Interviewer: What stands out at this site on the HicB-like antitoxin domain from Campylobacterales?

Designer: A methionine on a strand, with glycines nearby leaving room around its greasy side chain. The structures and binding effects here all come from a model's assessment of the interface, not from measurement.

Interviewer: The target sequence is: MKNKAYYLNLDYEIVIRKLSLEDGGGYFAYYKDFQGVMGDGETMEKALEDVKSALECYLEVALENSEEIKEPSHLFKSKRINITIPISVLNKIDKYVASQDISRSSFFKESALRAMG

The starting minibinder is: MKEQIEEVIEELEEERKKVKSEKVRRAIKLMIEAARFVLDNIPPYRNNKEELVEYAEDIYLEVKIPLREYGSEEIRRLVDKLYILLYLYVKNN

Predicted structure:
Amino acid sequence: MKNKAYYLNLDYEIVIRKLSLEDGGGYFAYYKDFQGVMGDGETMEKALEDVKSALECYLEVALENSEEIKEPSHLFKSKRINITIPISVLNKIDKYVASQDISRSSFFKESALRAMG
Amino acid sequence: MKEQIEEVIEELEEERKKVKSEKVRRAIKLMIEAARFVLDNIPPYRNNKEELVEYAEDIYLEVKIPLREYGSEEIRRLVDKLYILLYLYVKNN
């Protein structure tokens, strides 16, 4: 079903930190959603390359062993937005969502997903 | 997953025979020793799982330094795979 390419195209968050000279210098990188997937390098670019290579290895091992693979957690956070809508349209929406016992937010989300198909 | 760990250990042993760099040979030795230590301590010590992972992680991060500078791409891949297998094996047991 979902393969390595599917996960590699997802928007996982990476953290890169500059290391002090006492810690050997350079940069350290890891994926927020995966403990154990780490990389380092002399530059931010090399640390990024290394941690991406580590993720590829993790995905291969995890898929081979049927381990659960998290999808990016930050994509499930809700974000507040402001919109402007004609009052007559909003009244129709409010009547509809009340009749269906759902929220405005749920209506907009589901309607948008359905329209984009 | 234990079988996959043993297989990677064997591949690293074969790679170690080909390597001239003493830093790389030592890095491989340390990583293999860490793997075998983890295997010898699984299962049943639930209260020390985090300590086993931290131990393996510390060794893994230590050996990556000489492997980045002197190691081949294949050796780096095998060490990454070994660490990931150990991490998952401890997590699952």

The first candidate has Q4F in the binder's first helix and Y87R in its fourth. What happens?

Designer: Predicted binding is much weaker. Gln4 hydrogen-bonds to target Asn65, which phenylalanine only grazes. Arg87 adds hydrogen bonds to target Gln35, where tyrosine simply rests, but binder Leu88 leaves target Tyr58. The new bonds apparently cannot cover the losses.

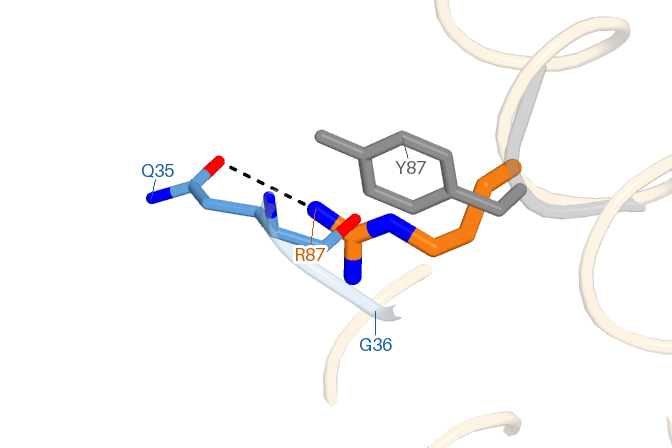
Y87R beside target Gln35 and Gly36, with the old side chain gray, the new one orange and target residues blue. Only one of the repeated predictions is pictured each time, with dashes for its possible hydrogen bonds; the discussion ignores those that don't recur across predictions.

Interviewer: What about Y83V with I84L, both in the fourth helix?

Designer: Computed binding falls sharply. Tyr83 lies against target Gly36 and Met38, that methionine, while valine hardly reaches them. Ile84 nestles among target Cys57, Tyr58 and Val61; leucine trades Val61 for Val37, and the binder shifts. Leucine has the same size but branches differently, so shape may matter here.

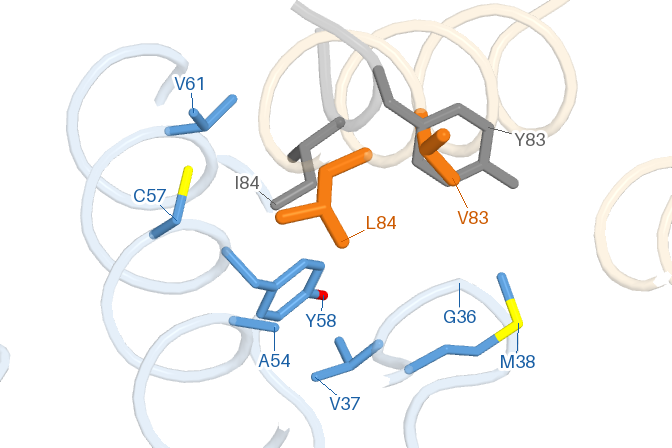
Y83V and I84L near target Gly36, Val37, Met38, Cys57, Tyr58 and Val61.

Interviewer: And R68W in the third helix, with I84V?

Designer: Predicted binding is far weaker. Tryptophan leans on target Lys46, giving up arginine's salt bridge to target Asp40. Valine, a carbon shorter than isoleucine, no longer reaches target Cys57. Either loss could be responsible.

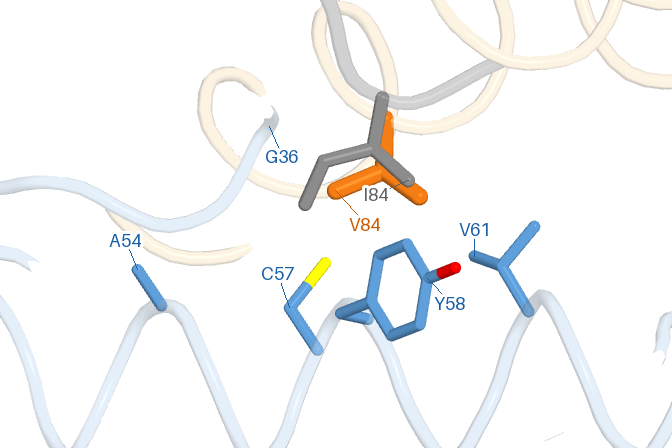
I84V facing target Cys57, Tyr58 and Val61.

Interviewer: How does the third-helix pair L61M and R68N fare?

Designer: Computed binding goes down. Met61 keeps leucine's contact with target Met38 and adds Phe28, though binder Tyr83 loses Met38. Asn68 hydrogen-bonds to target Asp40, but a neutral amide probably makes a poor substitute for arginine's charge.

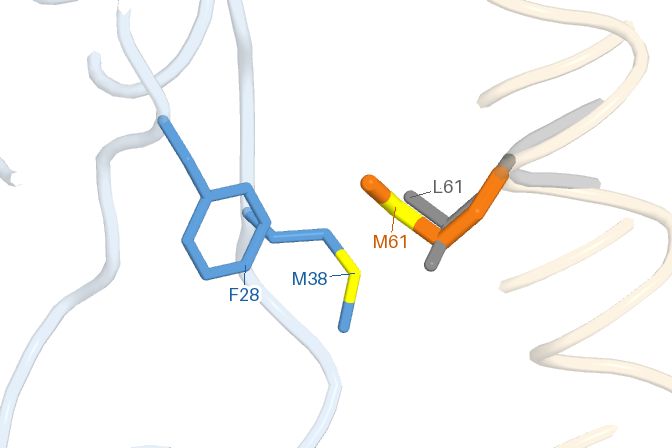
L61M beside target Phe28 and Met38.

Interviewer: Suppose the candidate has M1Q, at the binder's tip, and L61I.

Designer: Then predicted binding is much weaker. Position 1 exchanges packing against target Asn65 for a hydrogen bond to target Glu67. Ile61 meets target Met38 just as leucine does, while binder Leu88 loses target Tyr58. These changes don't readily explain so large a drop.

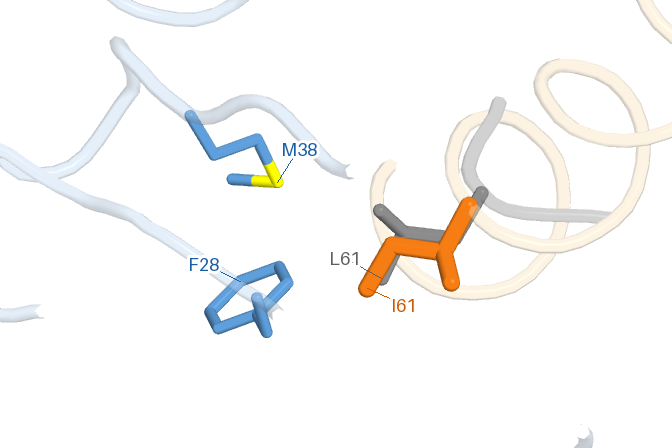
L61I near target Phe28 and Met38.

Interviewer: What do Y83I and Y89F do in the fourth helix?

Designer: Predicted binding is stronger, and this becomes the running best. Ile83 only brushes target Gly36 and Met38, and position 89 has no lasting target contact either way. The third helix resettles: its Glu57 and Leu61 leave Met38, Glu57 pairs with target Arg17, and Tyr60 settles against target Phe28 and Gly39. Removing bulk at 83 may allow this, though the swaps aren't separated, and the earlier valine shows that a smaller residue is no guarantee.

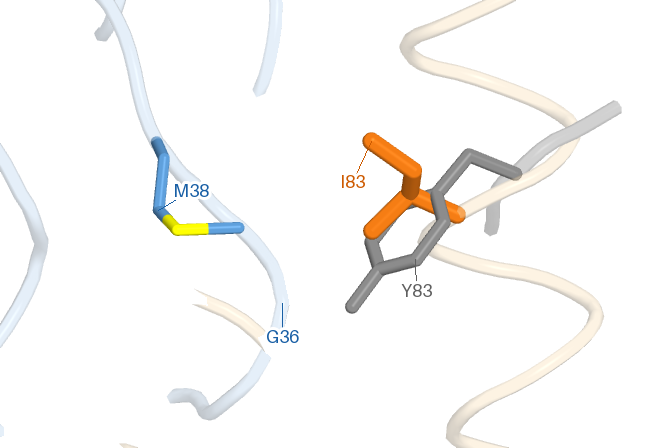
Y83I beside target Gly36 and Met38.

Interviewer: On that background, what about E50Q in the third helix and Y87V?

Designer: Computed binding goes up, so both swaps join the running best. Gln50 skims target Gln35, where the glutamate has no steady contact. Val87 still touches Gln35, without the hydrogen bond tyrosine makes in this background. Binder Glu57 leaves target Arg17 to bond with the backbone of target Gly36, and binder Met1 reaches target Glu67. A compact side chain at 87 may ease the fit, but removing the charge at 50 could also contribute.

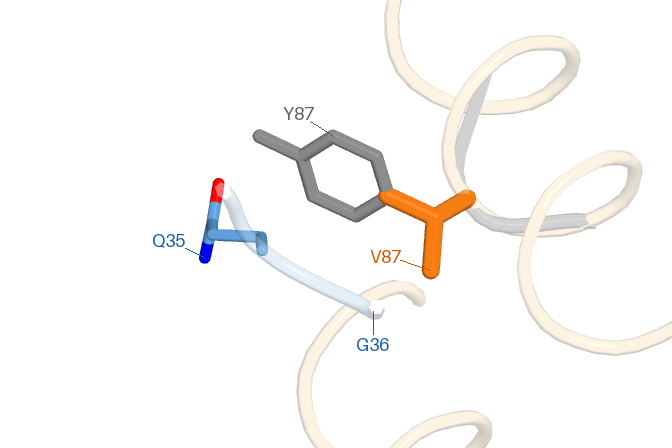
Y87V next to target Gln35 and Gly36.

Interviewer: Next comes Q4H with K64R, the latter in the third helix.

Designer: Predicted binding is weaker than for the running best. His4 loses the bond to target Asn65 and only grazes target Glu64. Lys64 forms a salt bridge with target Asp50, whereas arginine turns to target Asp40 and the Asp23 backbone. Keeping a charge need not keep its partner.

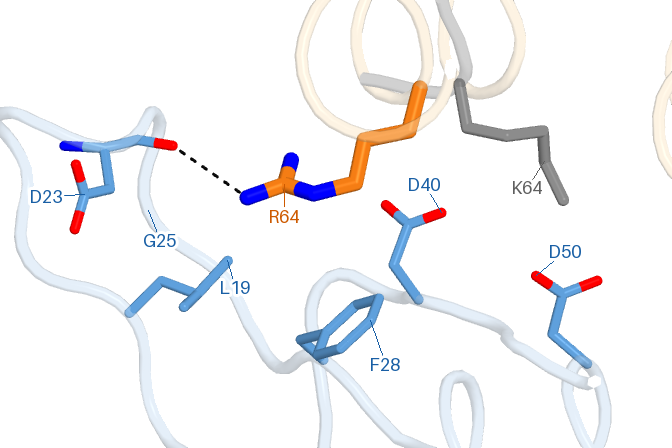
K64R among target Asp23, Asp40 and Asp50.

Interviewer: What about the neighbouring swaps I84Y and L85V?

Designer: Computed binding drops steeply, and the model cannot place the binder reliably, so there are no new contacts to read. Originally Ile84 fits against the target helix and Leu85 touches its Val61. Tyrosine may be too bulky for that spot, and valine too short for its own.

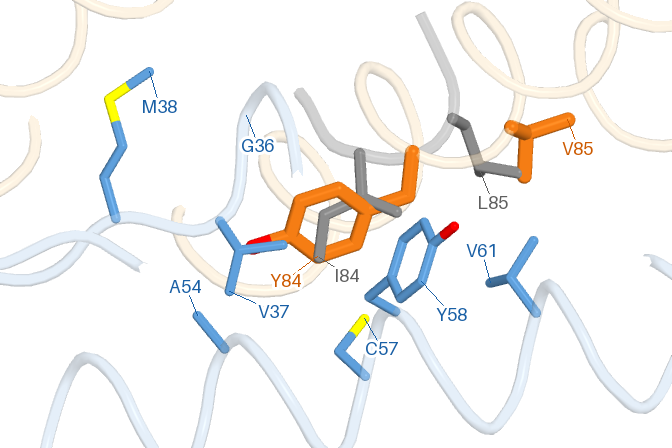
I84Y and L85V near target Cys57, Tyr58 and Val61.

Interviewer: And R68N together with I83F?

Designer: Predicted binding is far weaker. In the running best, Arg68 bridges to target Asp40, bonds to the Gly25 backbone and lies against Gly41; asparagine offers only a hydrogen bond to Asp40. Phe83 restores close contact with target Gly36 and Met38, while binder Glu57 loses Gly36. An aromatic ring may undo the resettling, although R68N could account for much of the drop.

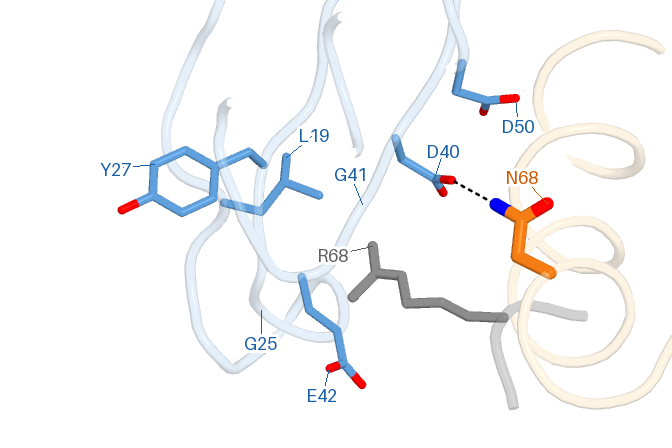
R68N near target Gly25, Asp40 and Gly41.

Interviewer: How do E57I and Y60F in the third helix compare?

Designer: Computed binding is about level, and the running best stays. Glu57 lies along target Gln35, Gly36 and Met38, bonding to the Gly36 backbone; isoleucine just brushes Phe28 and Met38. Phe60 loses tyrosine's hydrogen bonds to target Gly39 and Asp40 but still covers them, along with Phe28 and Met38. That suggests the ring matters more than those bonds.

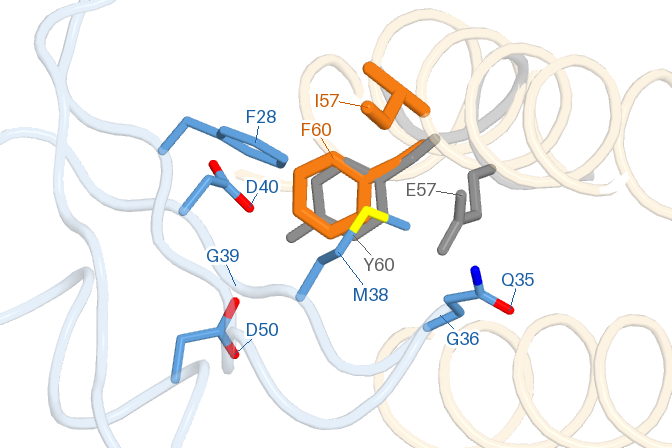
E57I and Y60F over target Phe28, Gly36, Met38, Gly39 and Asp40.

Interviewer: What about K91Q and N92K, near the binder's far end?

Designer: Predicted binding is essentially unchanged, so neither is kept. Gln91 bonds to target Gln35 as lysine does, and Lys92 turns asparagine's hydrogen bond with target Glu67 into a salt bridge. Both partners are retained, and water may blunt the benefit of a charge pair at this edge.

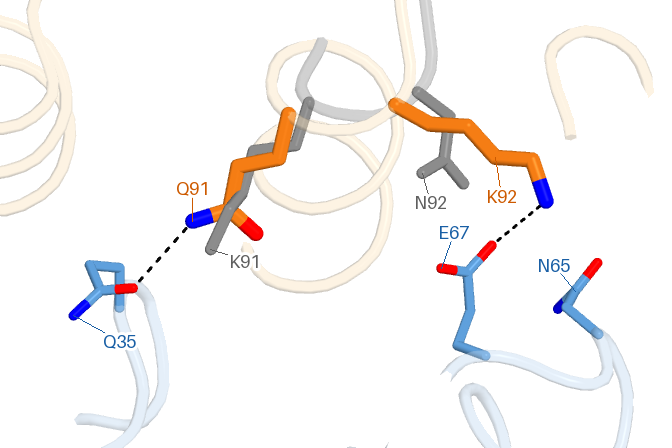
K91Q and N92K near target Gln35 and Glu67.

Interviewer: Now take E57M with D80S, which is in the fourth helix.

Designer: Computed binding goes down. Ser80 removes a negative charge close to target Asp50, which should be welcome, and only skims target Ala54. But Met57 keeps target Gln35 and Met38 without Gly36, and binder Tyr60 slips off target Phe28 and Gly39. Since isoleucine at 57 also gives up Gly36 at no evident cost, the displaced ring is the likelier cause.

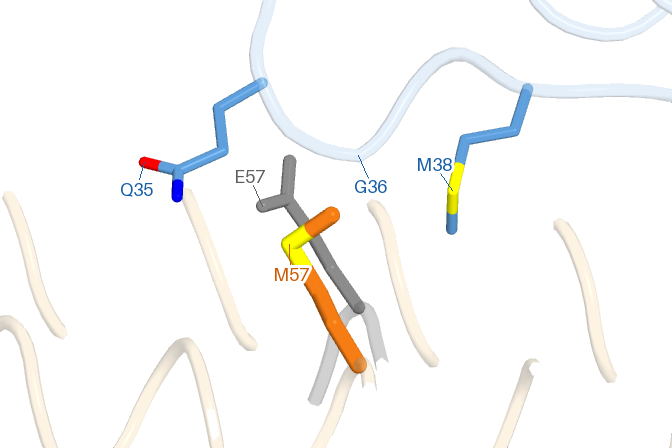
E57M beside target Gln35, Gly36 and Met38.

Interviewer: What happens with R68H and, in the fourth helix, L88N?

Designer: Predicted binding is much weaker, with no dependable placement of the binder. Histidine is shorter than arginine and mostly neutral, so it probably cannot hold target Asp40 the same way. Asparagine puts a polar group where leucine rests against target Tyr58 and Glu67. Either could unsettle the complex.

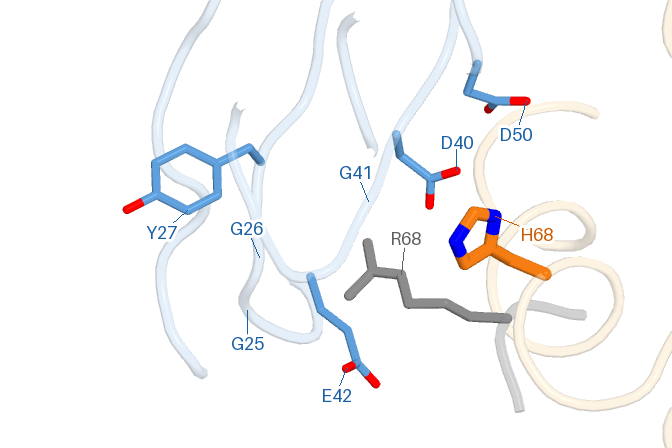
R68H near target Gly25, Asp40 and Gly41.

Interviewer: And K64R paired with D80Y?

Designer: Computed binding declines. Tyr80 replaces the like-charge pairing with packing and a hydrogen bond to target Asp50. Yet Arg64 again abandons Asp50 for target Asp40 and the nearby loop backbone, and binder Tyr60 loses target Phe28. Both K64R candidates fall short, which suggests lysine suits this spot, though neither isolates the swap.

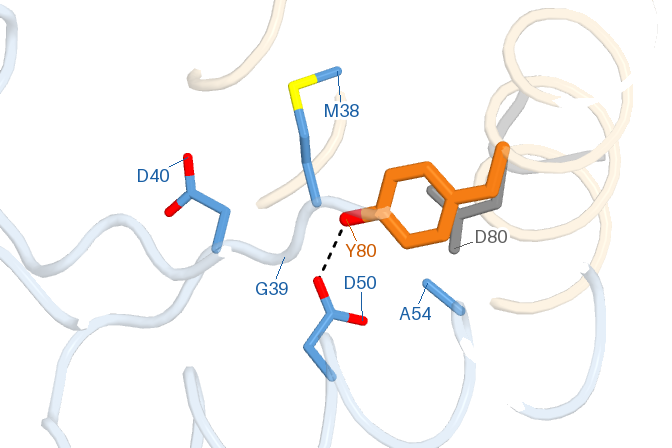
D80Y beside target Asp50 and Ala54.

Interviewer: What about E57R and I65A in the third helix?

Designer: Predicted binding is far weaker. Arg57 bonds to the backbone of target Gln35 in place of Gly36 and still meets Met38. Alanine scarcely reaches target Asp40, which isoleucine rests against. Binder Tyr60 again comes off target Phe28 and Gly39, so the third helix appears less well seated.

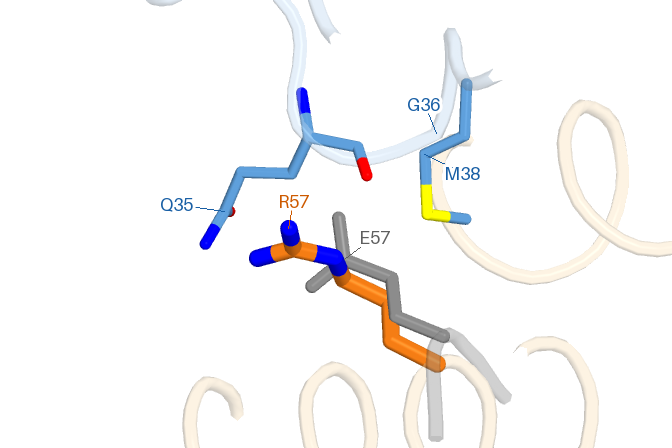
E57R near target Gln35, Gly36 and Met38.

Interviewer: Which candidate is the overall best?

Designer: The one carrying E50Q, Y83I, Y87V and Y89F. Its predicted binding is much stronger than the starting design's, and its interface is modelled with confidence.

Its sequence is: MKEQIEEVIEELEEERKKVKSEKVRRAIKLMIEAARFVLDNIPPYRNNKQELVEYAEDIYLEVKIPLREYGSEEIRRLVDKLIILLVLFVKNN

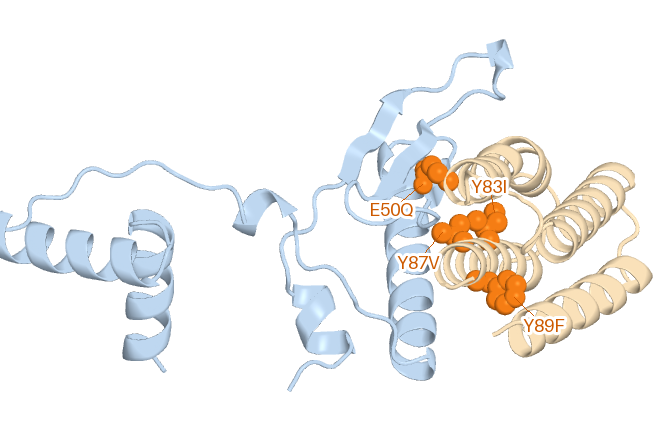
The whole final complex, with the target pale blue, the binder pale orange and side chains that differ from the start as orange spheres.

Interviewer: So what does this target want from a binder?

Designer: Because the swaps come in pairs, each preference is an inference. The predictions favor hydrophobic side chains against the target helix bearing Cys57, Tyr58 and Val61: isoleucine at binder position 84, flanked by leucines at 85 and 88. They favor an aromatic ring at 60 lying over target Phe28 and the Met38 strand, with Leu61 and Ile65 alongside. The target's acidic residues suit binder Arg68 at Asp40 and Lys64 at Asp50.

Near target Gln35 and Gly36, compact isoleucine at binder 83 and valine at 87 are favored over larger residues. At the edges, binder Met1 and Gln4 are best kept by target Asn65, while 91 and 92 tolerate other polar side chains. The predictions argue against reshaping Ile84, removing the charge at 68, or accepting new contacts that pull the ring at 60 off target Phe28.